# Fitting a minibinder to a Pedobacter CHRD domain

A tryptophan stands out among the small hydrophobic and polar side chains on the β-strands of our target, a CHRD domain-containing protein from Pedobacter. An 85-residue minibinder is modelled against this surface. All structures and binding effects here are model predictions, so experiments might show something different.

Target sequence: MKTLKTIFAVVLTTTFLFTGCKKDKDEVEPDNNKNNYTYLDVTTKITSGKSLVATVVGVNTLSVVLTGEGTSKWIQLYFYIMGTIPTGSFVYLPNIDPRYNPTLHFTGGTINLDIASAHDLTSGTLNISKDGDNYTISLDGKTSRGSVKATYVGKITPQ

Starting binder: MKAKRIIDEIAEIMYYRGGAELLSAEVIEETDEKIIIDFTFRAKDGKESYLTLEIEGKHLSIETNDLELNPVGQFQVVYVNDLNQ

In silico complex, binder last:
């Protein structure tokens, strides 16, 4: 028992983290930061997810589109040599790079502000997991203008 | 005139995203099931570049001699939201 009590005491000793916790949390209440993206200090709610497949010069490409609240607001993520939504961890690599591997990379993304003002990712990491019909997507990337972070939990409807 | 609207949308995307000017667009096929359009652009570097857009059902495909002439991403979203409803 002392071992278990010791473990318990260690947990109690670190509970000032959650006593600090008394504020920790869970104020994670339904604060709604789960389905949003932040770009150039503007946070936009993400209202839906869609997937799109196109053939570009004989190669299947997949887009995942996270639609933002407002007019012409979305993030589009691109996968090369891909026809279904993958799961895993992906690092940005341009599709023209011969090291591109669809199990390790995604080939781009666009943060759309309007038709005249869309900015492309220049680097980033992307995590996608699936539980039942719900996907969890997490993007941490950069454009030439700054950082973008996006999170989405929900369905992604194929088009 | 769905093909005309597609031409207008593609030309606008290529202008704002790539600085490319539409020189010509030819509708090769326009049926309920398939649309094929051949585009010629003047790219930002002054060269002529070619793109064929095919839409069959819900699927888009392009062939191009200039991979920087790729409107597919932004056009797919417009197509899904506005044209394929």
């Amino acid at each position: 028992m002392k071992t278990l009590k010791t473990i318990f005491a260690v947990v109690l000793t670190t509970t000032f983290l959650f006593t600090g916790c008394k504020k920790d949390k869970d104020e994670v209440e339904p604060d709604n930061n789960k389905n949003n993206y932040t770009y150039l200090d503007v946070t936009t709610k993400i209202t839906s997810g869609k997937s799109l497949v196109a053939t570009v010069v004989g190669v299947n490409t997949l887009s995942v589109v996270l639609t933002g609240e407002g007019t012409s607001k979305w993030i589009q993520l691109y996968f090369y040599i891909m026809g279904t939504i993958p799961t895993g961890s992906f690092v940005y690599l341009p599709n023209i790079d011969p090291r591109y591997n669809p199990t390790l990379h995604f080939t781009g993304g666009t943060i759309n502000l309007d038709i005249a003002s869309a900015h492309d990712l220049t680097s980033g990491t992307l995590n996608i997991s699936k539980d039942g019909d719900n996907y969890t997507i997490s993007l941490d990337g950069k454009t030439s203008r700054g950082s973008v972070k996006a999170t989405y939990v929900g369905k992604i409807t194929p088009q | 005139m769905k093909a005309k609207r597609i031409i207008d949308e593609i030309a606008e995307i290529m202008y704002y995203r790539g600085g490319a000017e539409l020189l010509s667009a030819e509708v090769i096929e326009e049926t309920d099931e398939k649309i094929i359009i051949d585009f010629t652009f003047r790219a930002k570097d002054g060269k002529e570049s070619y793109l064929t857009l095919e839409i069959e059902g819900k699927h888009l495909s392009i062939e191009t001699n200039d991979l920087e002439l790729n409107p597919v991403g932004q056009f797919q979203v417009v197509y899904v939201n506005d044209l394929n409803q």

Residues belong to the binder unless marked as the target's. At the start, L60 and I62 of strand 4 form backbone hydrogen bonds with the target strand carrying T55 and V57. Helix 2 lays V72, Q76, V77 and V80 against the target's strands, and helix 1 adds a salt bridge. Each round tests a mutation against the parent, the best design so far.

## The helices

Problem 1. Q74 in helix 2 grazes target W74 and Q76. How does Q74M affect complex formation?

Solution. Complex formation is predicted to be disfavoured, so the parent stays. Methionine finds no steady partner and the binder shifts, losing the G73 backbone hydrogen bond to target Q76 and packing against target W74 and L52. The polar glutamine may help seat the helix.

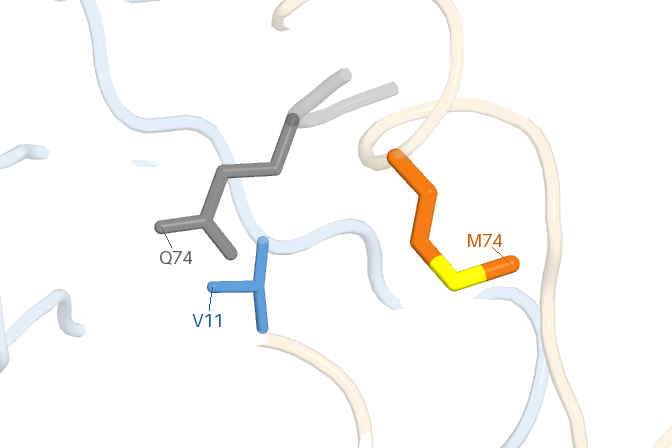
Q74M near target V11, with the old binder laid onto the new pose, the old side chain gray, the new one orange and the target blue. These views use one predicted model apiece and draw its polar contacts as dashes; the text follows the consensus of the predictions, so the two can differ.

Problem 2. D82 in helix 2 has no steady target contact. Does D82N give the target a stronger partner?

Solution. No, a weaker one is predicted, and the mutation is dropped. Asparagine removes a negative charge but also lacks a partner, so contacts do not explain the result.

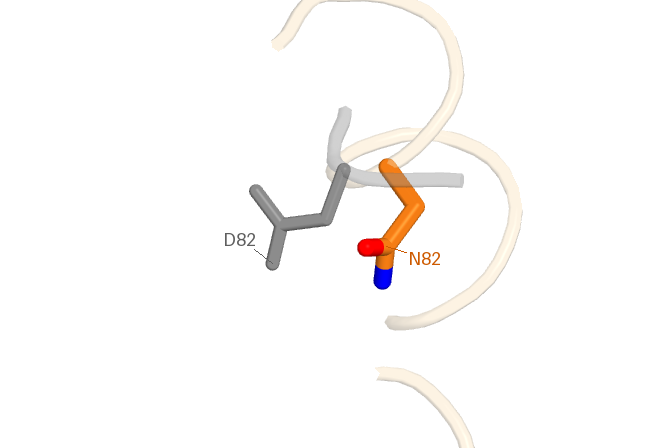
D82N, with no target residue close enough to draw.

Problem 3. R17 in helix 1 forms the salt bridge, with target D120. Does the R17Y variant lose affinity?

Solution. Yes, predicted affinity falls, and the parent stays. The binder moves, and tyrosine only brushes target I115. The likely cost is the salt bridge, which a neutral ring cannot replace.

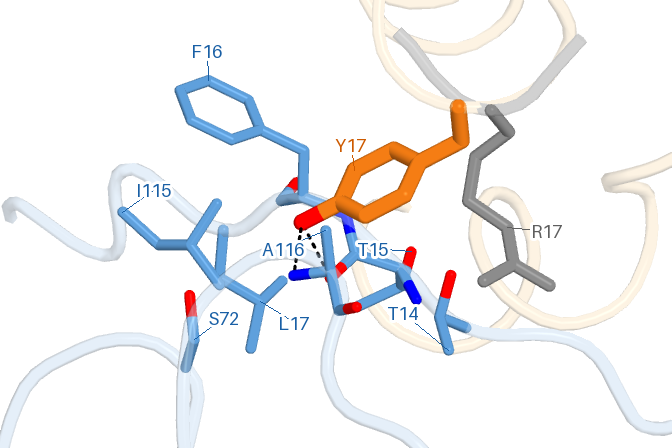
R17Y near target F16, I115 and A116, with the old binder laid onto the new pose.

## Helix 2 and its approach loop

Problem 4. N70, in the loop before helix 2, lightly touches target V56. Is N70F better, worse or a tie?

Solution. Far better in the prediction, and it becomes the parent. Phenylalanine makes no steady target contact itself, but binder Q76 gains hydrogen bonds to target T61 and Y78 and packs against that tyrosine. The benefit appears indirect, perhaps through a loop shape that positions helix 2 better.

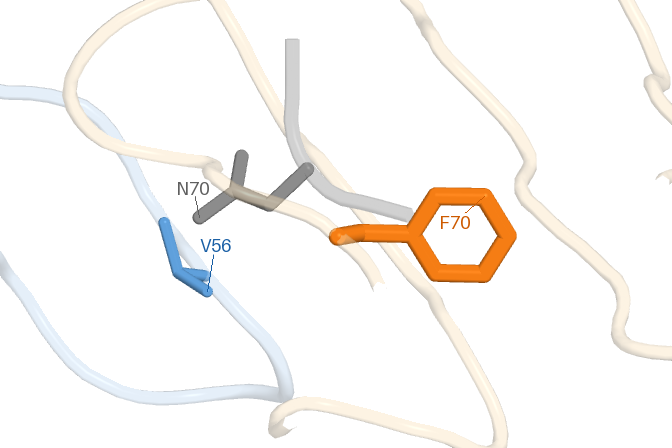
N70F beside target V56.

Problem 5. V80 in helix 2 nestles among target K50, L52, V65 and Q159. Is the binder with V80S weaker or stronger?

Solution. Much weaker, as modelled, so valine stays. Serine hydrogen-bonds to target K50 and still meets target L52, but gives up the other partners. Binder Q76 also loses target Y78, and binder Y79 loses target L52. A small hydroxyl group probably cannot repay the lost hydrophobic packing.

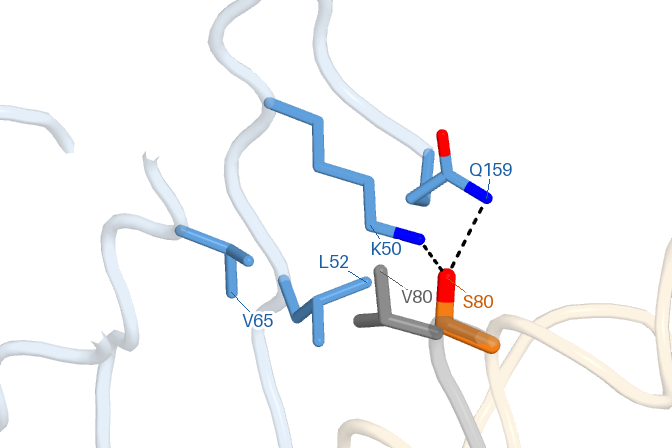
V80S among target K50, L52, V65 and Q159.

## The strand edge and sheet face

Problem 6. S61 in strand 4 makes slight contact with target T55. What does S61L do to recognition?

Solution. Predicted recognition suffers greatly, and the parent stays. Leucine does pack against target T55, so the contacts leave the decline unexplained. An added contact need not improve a design.

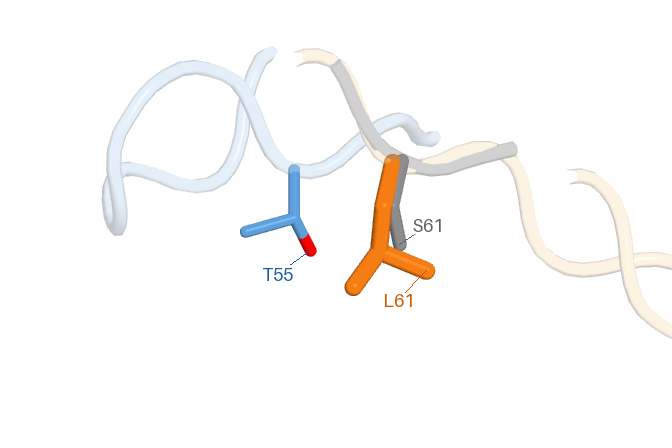
S61L beside target T55, with the old binder laid onto the new pose.

Problem 7. Binder Q76 rests against target L52, A54 and Y78 and hydrogen-bonds to target T61, S63 and Y78. How does Q76W affect complex formation?

Solution. Complex formation is predicted to be strongly disfavoured, so glutamine stays. Tryptophan keeps target L52 and A54 but none of those hydrogen bonds. The binder shifts, and R17 trades its salt bridge for hydrogen bonds to target N112 and the backbone of target D114 and I115. This spot seems to suit a slim amide that both donates and accepts hydrogen bonds.

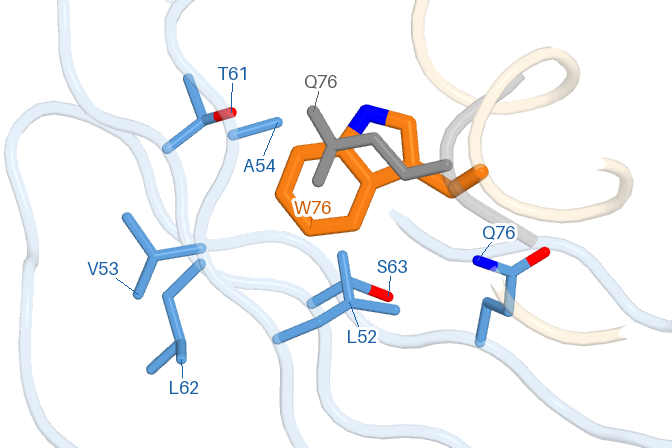
Q76W among target L52, A54, T61 and S63.

Problem 8. G73 in helix 2 hydrogen-bonds through its backbone to target Q76. Does G73N make a stronger partner?

Solution. No, a much weaker one is predicted, and glycine stays. Asparagine keeps the backbone bond and leans on target Y78, but binder Q76 loses its bonds to target T61 and Y78, and the R17 salt bridge breaks. The added side chain probably crowds the neighbouring polar network.

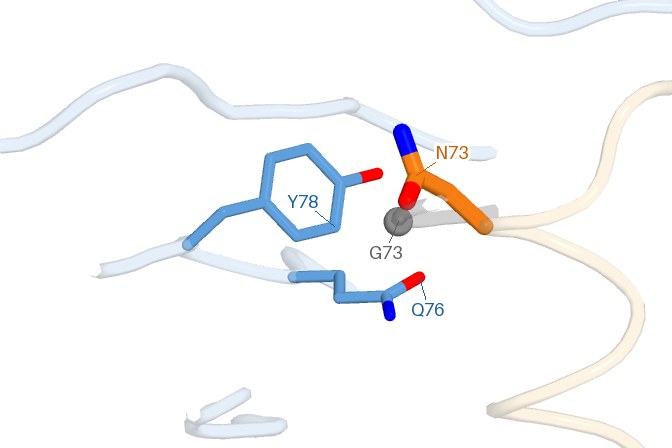
G73N beside target Q76 and Y78.

## Helix 1

Problem 9. In the parent, R17 still pairs with target D120. Does the R17K variant lose affinity?

Solution. No, it gains predicted affinity, and R17K joins N70F in the parent. Lysine keeps the salt bridge. Together with R17Y, this suggests that positive charge matters here, although the contacts do not show why lysine outdoes arginine.

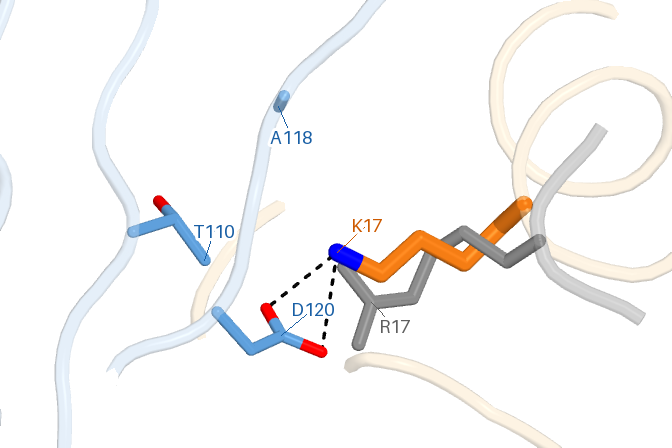
R17K near target T110, A118 and D120.

## Strand 4 and the following loop

Problem 10. L60 packs against target A54 and pairs backbones with target T55. Is L60I better, worse or a tie?

Solution. Far worse in the prediction, so leucine stays. Isoleucine makes the same contacts, which therefore offer no explanation. Its branch sits closer to the backbone and may fit the space less well.

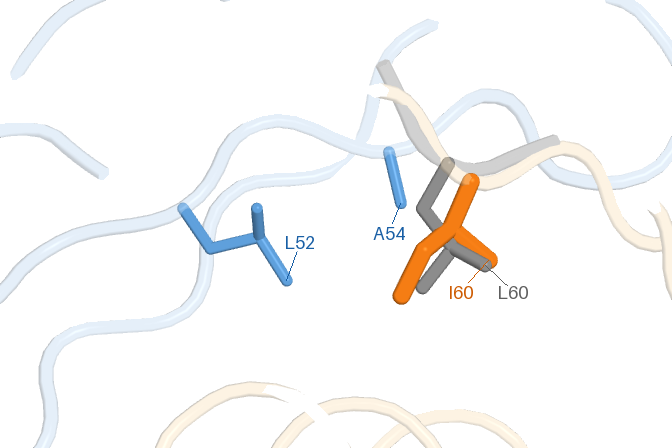
L60I beside target L52 and A54.

Problem 11. S61 sits between the backbone-paired L60 and I62, just reaching target T55. Is the binder with S61D weaker or stronger?

Solution. Much weaker, as computed, and serine stays. Aspartate also only grazes target T55, while packing disappears between H59 and target A54 and between binder Q76 and target Y78. Since leucine fares badly too, this position may prefer a small, uncharged side chain.

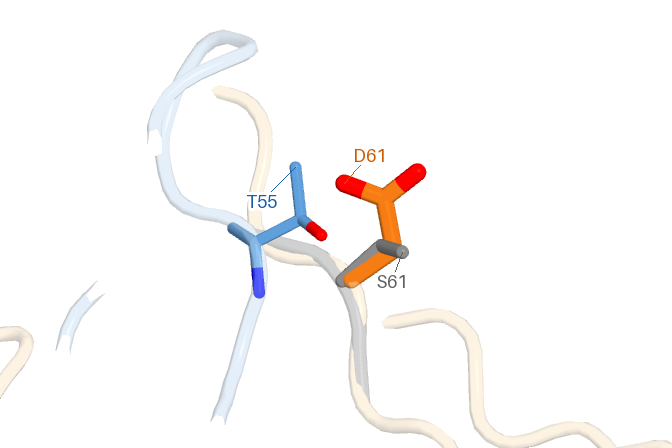
S61D beside target T55.

Problem 12. L67, in the loop after strand 4, lies against target V57. What does L67D do to recognition?

Solution. Recognition is predicted to suffer greatly, and the parent stays. The variant cannot be placed reliably on the target, so its contacts are unknown. A plausible cause is that a carboxylate is costly to bury against valine, where leucine offers a hydrophobic match.

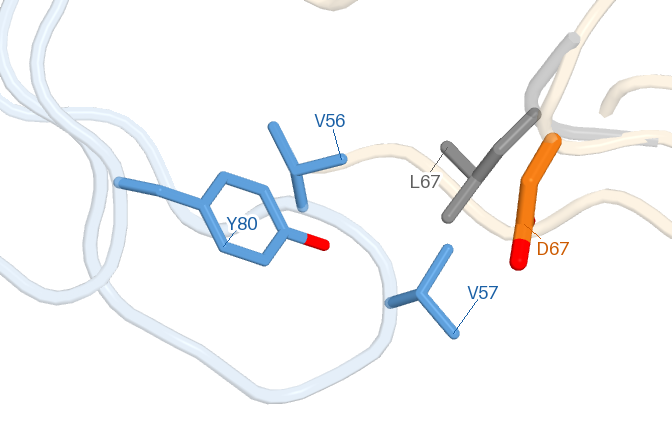
L67D near target V56, V57 and Y80, with the variant laid onto the parent's pose.

## The rim around helix 2

Problem 13. With N70F and R17K in place, Q74 skims target W74, Q76 and A118. How does Q74M affect complex formation in this parent?

Solution. Complex formation is again predicted to be disfavoured, so glutamine stays. Methionine now packs against target W74, but binder Q76 loses its packing with target Y78. In both backgrounds, methionine seems to unsettle contacts elsewhere along the helix.

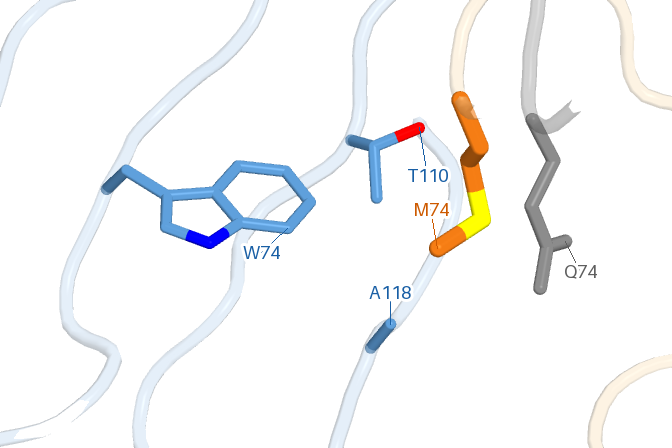
Q74M near target W74, T110 and A118.

Problem 14. N84, in the binder's tail, brushes target Q159. Does N84D give the target a stronger partner?

Solution. No, a far weaker one is expected, and the mutation is dropped. Aspartate has no steady contact, although binder Q74 gains packing with target T110 and binder Q76 with target S63. The contacts give no clear reason, but negative charge may be unwelcome near the end of the target chain.

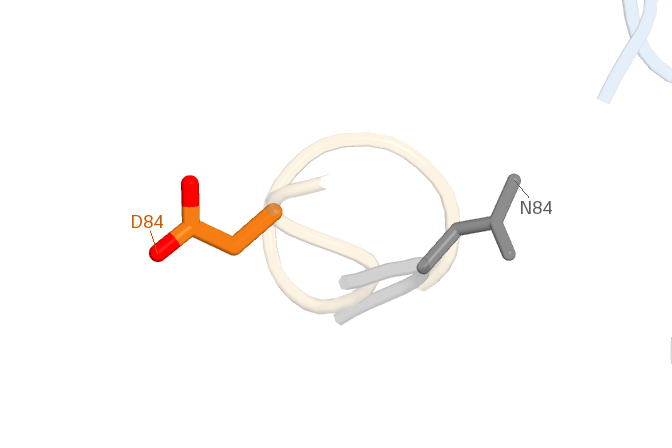
N84D, with the old binder laid onto the new pose and no target residue close enough to draw.

Problem 15. N81 in helix 2 lightly touches target V65, T67 and W74. Does the N81Y variant lose affinity?

Solution. Yes, predicted affinity drops sharply, and the parent stays. The binder shifts, leaving tyrosine grazing target V10. Hydrogen bonds from G73 to target Q76 and from binder Q76 to target Y78 disappear, as does H59's packing with target A54. The ring may be too bulky for the original seating.

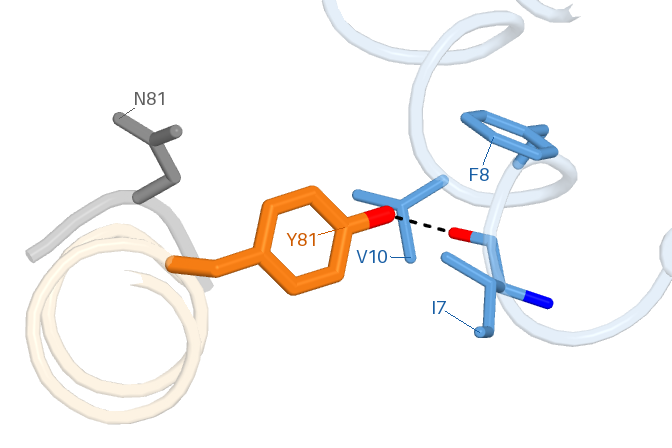
N81Y near target I7, F8 and V10, with the old binder laid onto the new pose.

Problem 16. N81G removes that same asparagine side chain from beside target V65, T67 and W74. Is it better, worse or a tie?

Solution. Far worse in the prediction, so asparagine stays. Glycine holds no steady contact and the binder moves, separating binder Q76 from target Y78 and V80 from target K50. Glycine may loosen the helix, and both mutations here suggest a need for a medium-sized side chain.

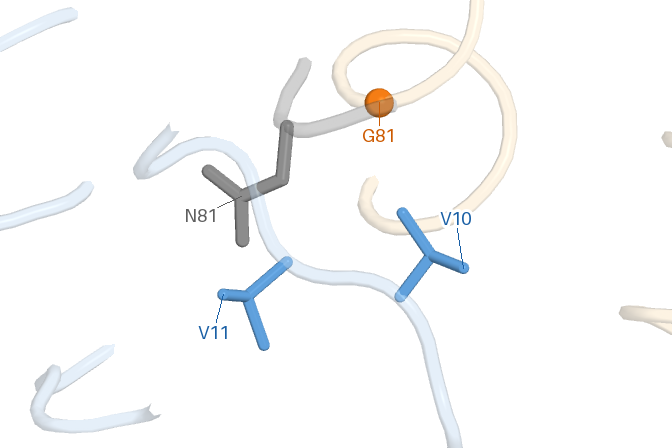
N81G near target V10 and V11, with the old binder laid onto the new pose.

Problem 17. E68, in the loop before helix 2, just reaches target I96. Is the binder with E68Y weaker or stronger?

Solution. Weaker, as modelled, and glutamate stays. Tyrosine finds no lasting contact, even with the hydrophobic target I96. So small a change in contacts does little to explain the decline.

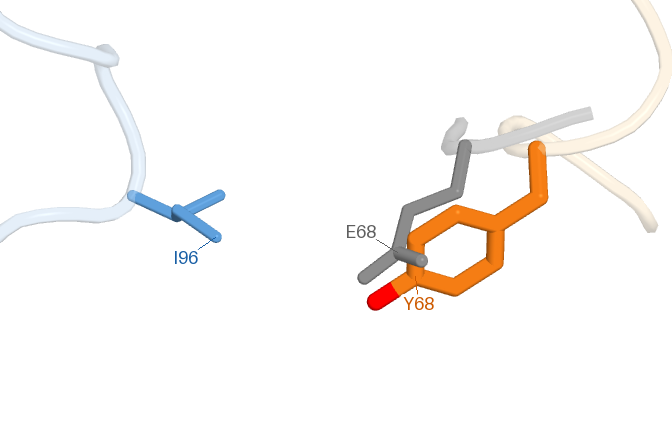
E68Y near target I96.

## The whole interface

The best design carries N70F and R17K and is predicted to be far better than the start, with a confidently modelled interface.

Final binder: MKAKRIIDEIAEIMYYKGGAELLSAEVIEETDEKIIIDFTFRAKDGKESYLTLEIEGKHLSIETNDLELFPVGQFQVVYVNDLNQ

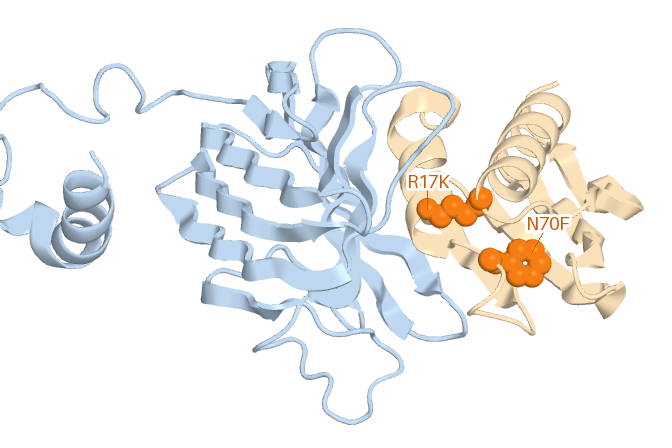
The final complex, with the target pale blue, the binder pale orange and the side chains changed by N70F and R17K as orange spheres.

The predictions favour a binder strand that pairs its backbone with target T55 and V57, with leucine at 60, a small serine at 61 and hydrophobic L67 covering target V57. On helix 2, they favour glutamine at 76 for hydrogen bonds to target T61, S63 and Y78, with glycine at 73 apparently leaving it room. Valine at 80 fills the patch around target L52 and V65, while V72, V77 and Y79 supply further packing but are untested. Lysine at 17 is the preferred partner for target D120, and phenylalanine at 70 seems to help indirectly.

The predictions argue against polar replacements for L67 or V80, extra bulk at 61, 73 or 76, isoleucine at 60, aspartate at 61 or 84, and loss of the charge at 17. They also favour keeping the polar rim residues E68, Q74, N81, D82 and N84, even though these touch the target little or not at all.